# Side chains at a nanobody's interface with a RidA family protein

The starting design is a 113-residue nanobody that sits mainly against helices of its target, a RidA family protein.

Target: MSINRRRQIMAEATYMNPSGIADPSPSGFTAVVKAGNTVYIAGMVAQDENGNVVGAGDAEAQTRQIWHNIGVAVAAAGGSLADIVKTTTYVTGIEHGAAVRKVRGELFPSNPPTSTLLVVSELANPAYVVEIESIAVVG

Starting nanobody: DVQLQASGGGSVQAGGSLRLSCVASQNLDSFVDIGWYRQVPGSQRERVALIFSRLTIYAGSVEGRFTISRDNAKNSIYLQMNNLKPEDSAVYYCRALSVSQYWGQGTQVTVSS

The two are predicted to dock like this:
């Protein structure tokens, strides 16, 4: 019996900024937080691991990069894309929805996550036309 | 311990084709991603093509000309490079990402005009 079982074990969140995606810590937030079996993944934009914009203005290229970023994030928490259960997608124009749906269809031929899609006036950088935040359940 | 063995580099005339191969020491589905990077002297390695789950991701400069594919039974990925241009000349590296990054040895691709 480990020493930790002599005390009531409090549920704790594990905070992670994994390699393979851009580091959000200079911006004052965390990429991945695991609390119990629930994984909260920060909104992802089309940045590569060095922080460079991928596919400026190109919704399909951006959505592909975003899903790669989510995949790295959920892997750091011990999961995979199959563990993503909820997504919220923000686009800067309704015309970008088709690319979002195309990439999701390729990625999830069965059991796709829940989905909300919203049109917003701007994202934090005008080069981005798509942002996706997500929640996973692992374990 | 992950090992990646890359092959298929060489010299070719502009407009020609080459196929790169990379054999991993373990099942490809054990990686978050696996793919190809390239480097010219004096620059950072740049991503060329990547397999991630059911998705493929290409650098804009190679899209439509390069195709990444995989054969899970052989733990292998391939990069078919068509319509090669002198600017594609670089050392090409296979990379796999899991808890750590793993790199194969580079293979030189030289495209002459």
């Amino acid at each position: 019996m480990s020493i930790n079982r002599r005390r009531q074990i409090m549920a704790e969140a594990t905070y992670m900024n994994p390699s393979g995606i851009a580091d959000p810590s200079p911006s004052g937030f965390t990429a991945v937080v695991k609390a119990g079996n629930t994984v909260y993944i920060a909104g992802m934009v089309a940045q590569d691991e060095n922080g460079n914009v991928v596919g400026a203005g190109d919704a399909e290229a951006q959505t592909r990069q975003i899903w790669h970023n989510i995949g790295v994030a959920v892997a750091a928490a011990g999961g995979s894309l199959a563990d993503i259960v909820k997504t919220t997608t923000y686009v800067t124009g309704i015309e970008h929805g088709a690319a979002v749906r195309k990439v999701r269809g390729e990625l999830f031929p069965s059991n796709p996550p829940t989905s909300t899609l919203l049109v917003v006036s701007e994202l934090a950088n005008p080069a981005y036309v798509v942002e996706i935040e997500s929640i996973a359940v692992v374990g | 311990d992950v090992q990646l063995q890359a092959s298929g580099g060489g010299s070719v005339q502009a407009g020609g084709s080459l196929r790169l191969s990379c054999v991993a020491s373990q099942n490809l589905d054990s990686f978050v991603d696996i793919g190809w990077y390239r480097q010219v002297p004096g620059s950072q390695r740049e991503r060329v093509a990547l397999i991630f789950s059911r998705l493929t991701i290409y650098a804009g400069s190679v899209e439509g000309r390069f195709t990444i594919s995989r054969d899970n039974a052989k733990n292998s990925i391939y990069l078919q490079m068509n319509n090669l241009k002198p600017e594609d000349s670089a050392v090409y590296y296979c990379r796999a990402l899991s808890v750590s990054q793993y790199w194969g040895q580079g293979t030189q691709v030289t495209v002459s005009s």

Every structure and binding outcome here is computed by a prediction model, not measured. Numbering runs sequentially along each chain rather than by an antibody scheme, and all swaps are in the binder.

The binder's CDR2 loop lays L50, F52, R54, L55 and I57 over a target surface that includes R64, W67, H68, L81, V103 and L107. Binder V32 in CDR1 and L97 in CDR3 rest on target V72. Binder D33 and framework R47 hydrogen-bond to target H68 and Q65 respectively, while binder R95 forms a salt bridge with target E49.

## 1. V32N+L97Y

Does this variant make the binder less sticky toward the target?

Prediction: Yes, less sticky. Both original side chains lean on target V72, and the variant has no reliable pose. Polar asparagine or bulky tyrosine may suit that small hydrophobic spot poorly.

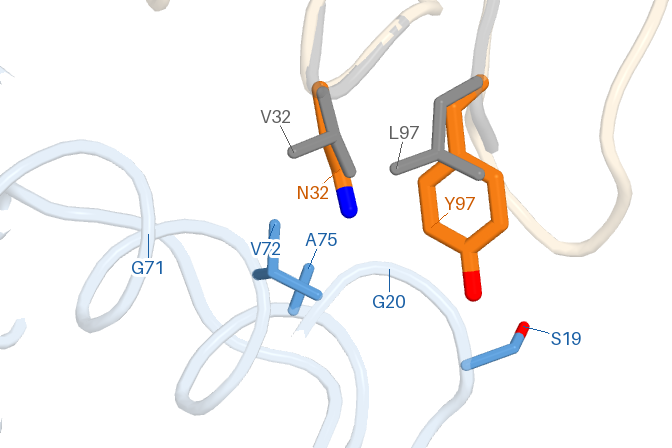
V32N+L97Y overlaid on the earlier pose near target V72, with old side chains gray, new ones orange and target residues blue. The close-ups each come from a single predicted structure, whose polar contacts are dashed; the discussion ignores those that don't recur across predictions.

## 2. D33M+L55H

Would this variant bind better or worse than the running best?

Prediction: Worse. Methionine cannot reproduce D33's hydrogen bond to target H68, and histidine brings polarity where L55 meets target V103 and L107. Either could be responsible, but the placement is too uncertain to tell.

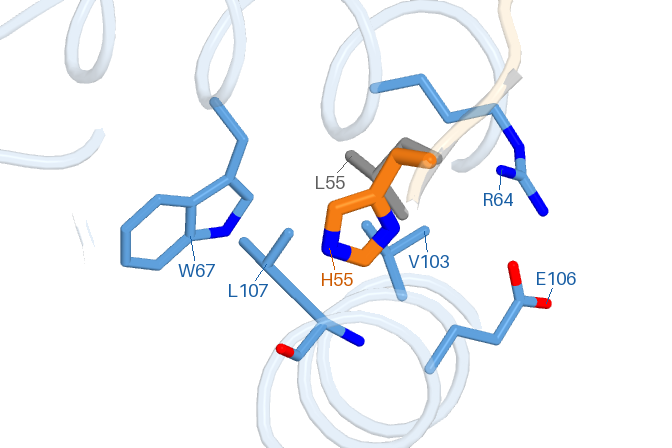
L55H overlaid on the earlier pose near target V103 and L107.

## 3. S53V

Does this swap weaken or strengthen the association?

Prediction: It weakens it. In CDR2, S53 only grazes target L81 and L107, and valine leaves no dependable pose. Its branching close to the backbone may strain the loop without adding much reach.

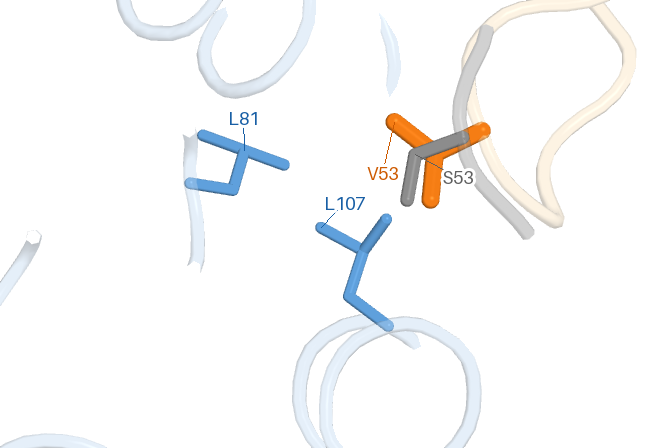
S53V beside target L81 and L107.

## 4. D33S+F52L+S100G

Does the binder lose stickiness with these swaps?

Prediction: No, it is about equally sticky. Serine keeps the hydrogen bond to target H68, though with less packing. Leucine retains F52's contacts with target W67, H68 and L81 but misses G71. Position 100 in CDR3 has no lasting contact either way. The starting design remains the running best.

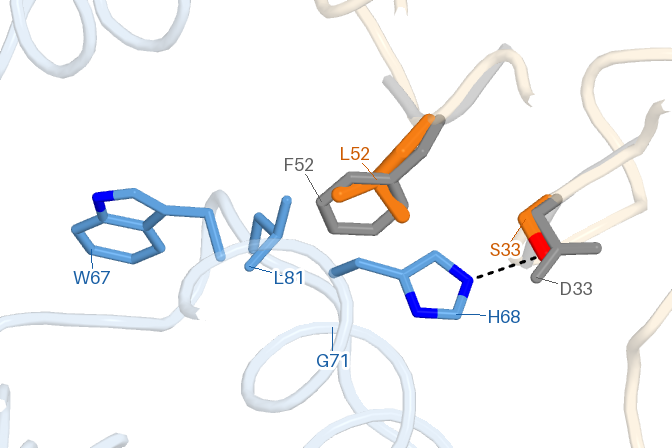
F52L and D33S near target W67, H68, G71 and L81.

## 5. Q101S

Would this variant bind better or worse than the running best?

Prediction: Far better, so Q101S is carried forward. Neither residue at this CDR3 position holds on to the target. Elsewhere, binder I57 gains target Q65, while F52 loses target G71 and L81. These shifts hardly explain so large a gain; an effect on loop shape is possible.

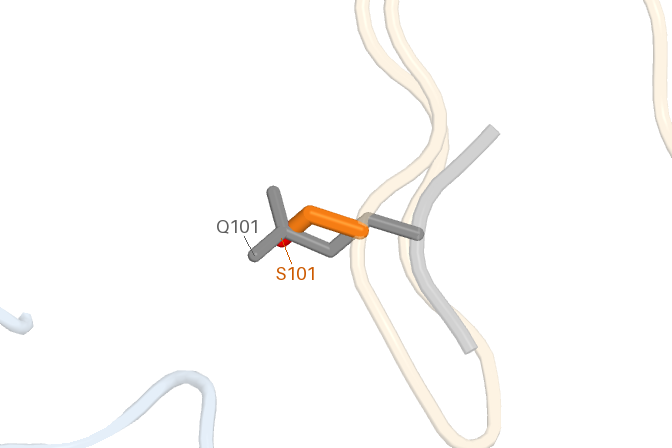
Q101S, with no target residue close enough to draw.

## 6. S100P

Is the association weakened or strengthened here?

Prediction: Weakened. S100 now brushes target S19, and proline loses that touch. Since glycine is tolerated in variant 4, the likelier cause is proline's constraint on the CDR3 backbone.

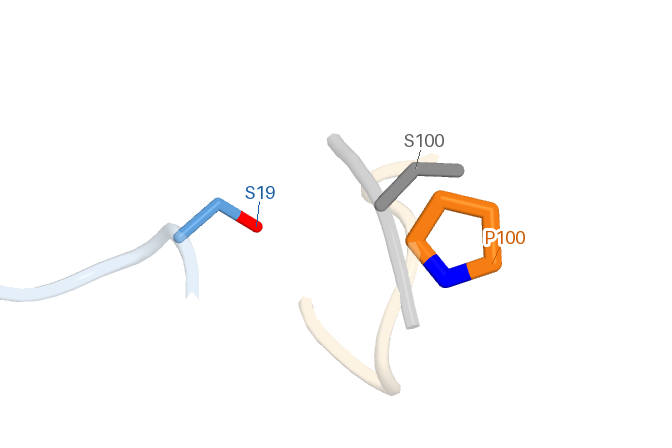
S100P near target S19.

## 7. V99A

Does this swap leave the binder less sticky?

Prediction: No, about as sticky as before, and it is not kept. V99's backbone hydrogen bond to target S19 fades to a light touch with alanine. Apparently neither that bond nor valine's bulk is essential.

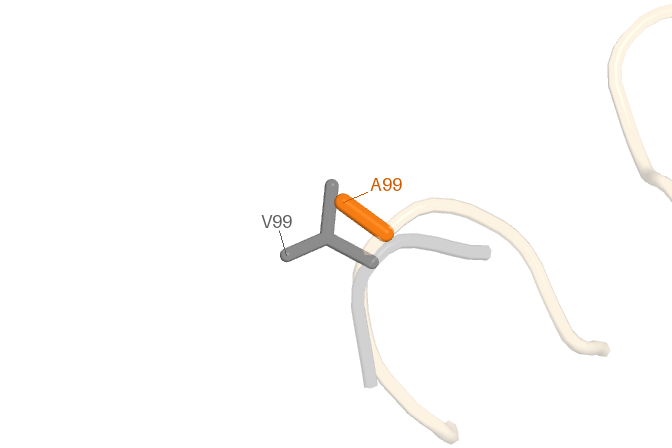
V99A, with no target residue near enough to show.

## 8. L55Y+R95S+L97N

Would this variant bind better or worse than the running best?

Prediction: Far worse, with no trustworthy pose. Tyrosine may crowd L55's site against target V103, E106 and L107. Serine cannot make the salt bridge to target E49, and asparagine puts a polar group where L97 meets target G20 and V72. The blame cannot be divided.

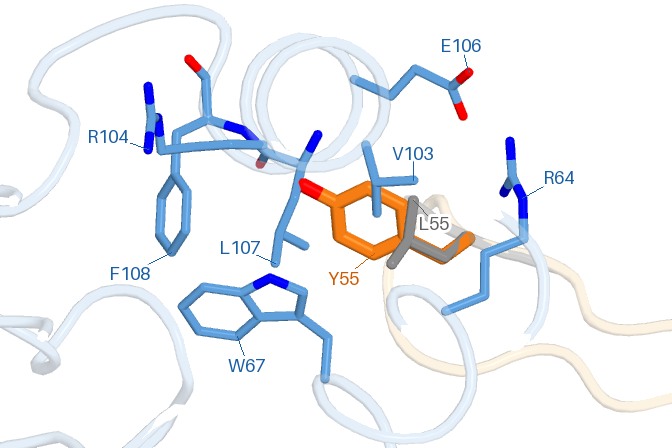
L55Y overlaid on the earlier pose near target W67, V103 and L107.

## 9. L55Y+L97R

Do these swaps weaken or strengthen the association?

Prediction: They greatly weaken it, again leaving the placement unresolved. R95 is retained this time, so that is not enough to prevent a large loss. Tyrosine's bulk near target V103, or arginine's charge near target V72, could be responsible.

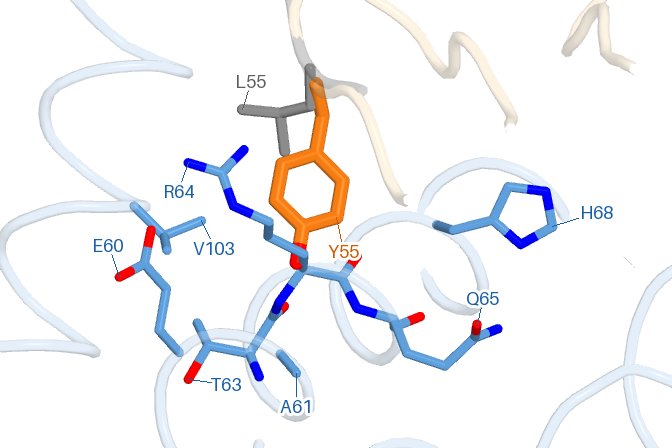
L55Y overlaid on the earlier pose, with target R64, H68 and V103.

## 10. D33S+V99A+S100N

Does the binder become less sticky with this combination?

Prediction: No, it becomes stickier, and all three swaps join Q101S in the running best. S33 both hydrogen-bonds to target H68 and nestles against it, as aspartate does, but without the charge. A99 only skims target S19, and N100 has no persistent partner. V99A alone is neutral, which points toward the other swaps or the combination, though the contacts show no clear gain.

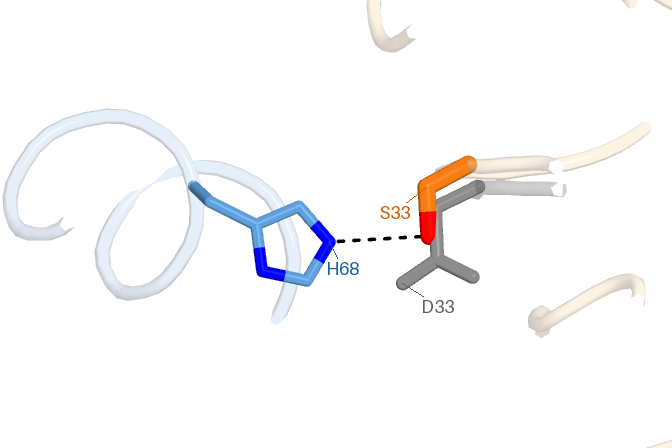
D33S beside target H68.

## 11. R54Y+L55M+L97H

Would this variant bind better or worse than the running best?

Prediction: Far worse. Tyrosine loses R54's hold on target L107 and P109. Methionine keeps target V103 and L107, trading E106 for R64. Histidine extends L97's contact with target G20 to S19 and V72, and hydrogen-bonds to the S19 backbone. Those additions may fail to repay the disruption in CDR2.

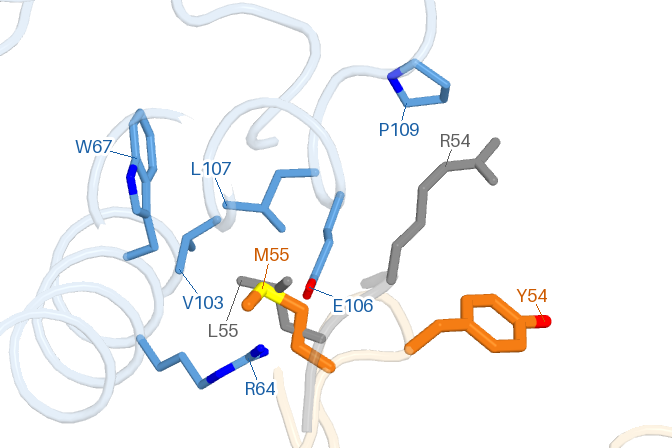
L55M and R54Y near target V103, L107 and P109.

## 12. I34M+S53F

Does this pair weaken or strengthen the association?

Prediction: It strengthens it, and both swaps enter the running best. Where serine scarcely reaches, phenylalanine lies against target L81, A82 and L107. Covering that hydrophobic patch is a plausible source of the gain, with a reach that valine lacks. Position 34 in CDR1 has no steady contact before or after, but M34 could contribute indirectly.

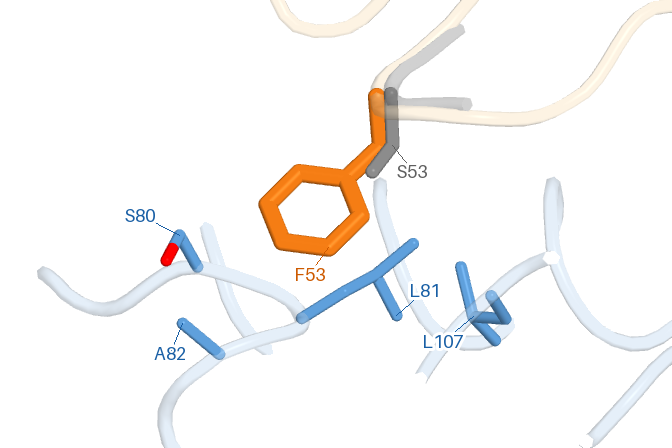
S53F near target L81, A82 and L107.

## 13. F52H

Does this swap make the binder less sticky?

Prediction: Yes, less sticky. Histidine hydrogen-bonds to target H68 and touches G71, but gives up target W67 and L81. Binder S33 loses H68 and F53 loses A82, although V32 and L55 find new contacts. With leucine tolerated in variant 4, position 52 seems to need hydrophobic character more than a ring.

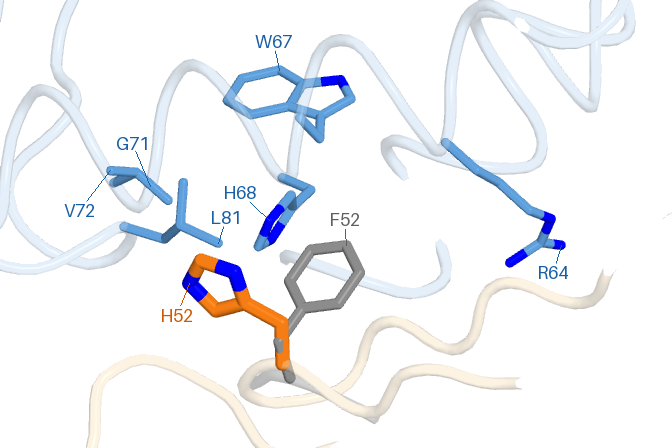
F52H near target W67, H68, G71 and L81.

## 14. F52V+L55K+I57L

Would this variant bind better or worse than the running best?

Prediction: Far worse, and no convincing pose emerges. Valine may be too short to span target W67, H68 and L81. Lysine brings charge to L55's hydrophobic site on target W67, V103 and L107, while leucine reshapes the side chain facing target R64. No single swap is isolated.

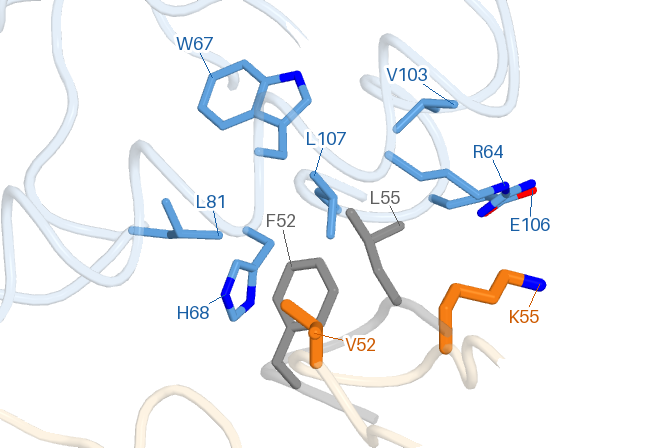
L55K and F52V near target W67, H68, V103 and L107.

## 15. F53L

Is the association weaker or stronger with this swap?

Prediction: Weaker. Leucine still meets target L81 and L107 but misses A82. Binder F52 also loses target L81 and L55 loses W67, although R54 gains E106. Phenylalanine's broad ring appears to cover the patch better and help seat its neighbors.

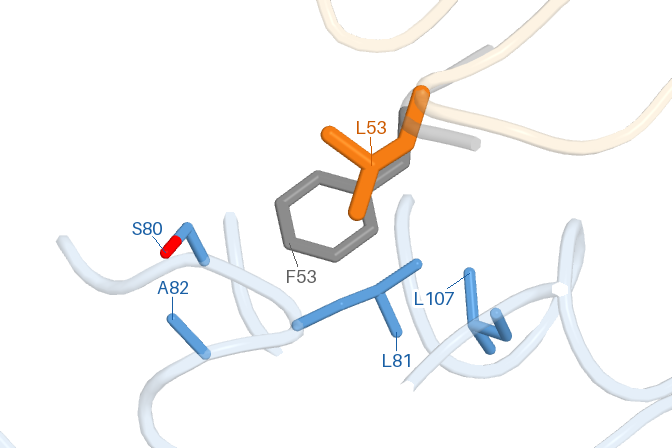
F53L near target L81, A82 and L107.

## 16. F53W+L55I+L97F

Does this variant reduce the binder's stickiness?

Prediction: Yes, greatly. Tryptophan keeps F53's partners, but isoleucine at 55 exchanges target W67 and V103 for R64 and E106. F97 presses on target G20 and H68, which L97 only brushes, while binder S33 loses its packing against H68. Leaving hydrophobic partners at 55 may be costly, though either larger ring could also interfere.

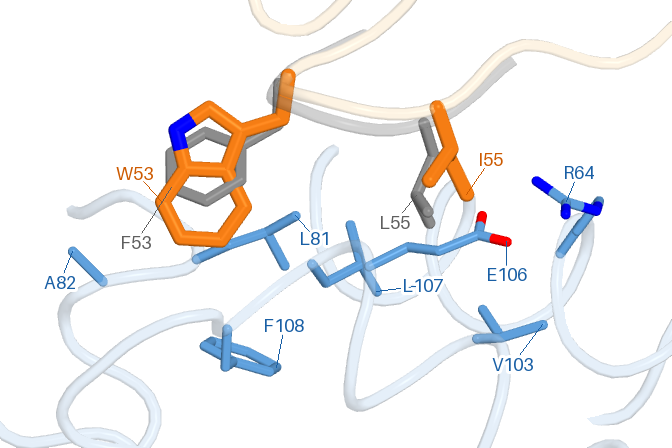
L55I and F53W near target L81, A82, V103 and L107.

## What this target wants from a binder

The best design overall is variant 12, carrying D33S+I34M+S53F+V99A+S100N+Q101S. It is predicted to bind far better than the start, with a confidently modelled interface.

Final nanobody: DVQLQASGGGSVQAGGSLRLSCVASQNLDSFVSMGWYRQVPGSQRERVALIFFRLTIYAGSVEGRFTISRDNAKNSIYLQMNNLKPEDSAVYYCRALSANSYWGQGTQVTVSS

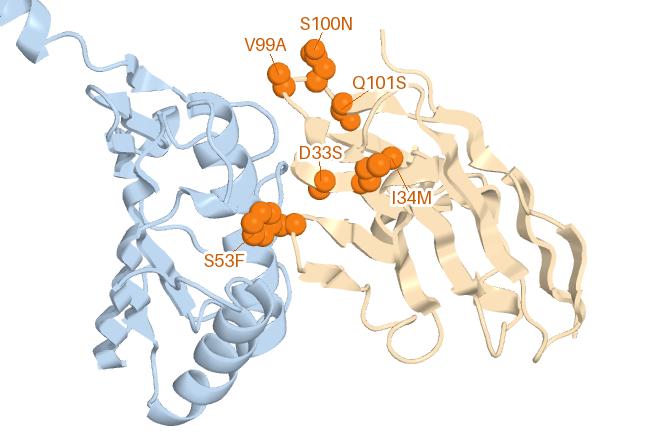
The final complex, with the target pale blue, the binder pale orange and side chains that differ from the start as orange spheres.

The predictions favor a hydrophobic CDR2 face: binder F52 on target W67, H68 and L81, F53 on target L81, A82 and L107, and L55 on target W67, V103 and L107. Binder L50, I57 and V32 extend the packing to target H68, R64 and V72 respectively.

Around that face, the favored design has a small hydrogen-bonding side chain at binder 33 for target H68. Its arginines at 47, 54 and 95 engage target Q65, the L107 backbone and E49 respectively. The backbones of binder T56 and A99 hydrogen-bond to target R64 and S19. Serine is strongly favored over glutamine at binder 101, despite making no steady contact.

The predictions argue against histidine at binder 52, valine or leucine at 53, and proline at 100. They also favor keeping L55 and L97: every variant replacing either fares worse, although always with other swaps present.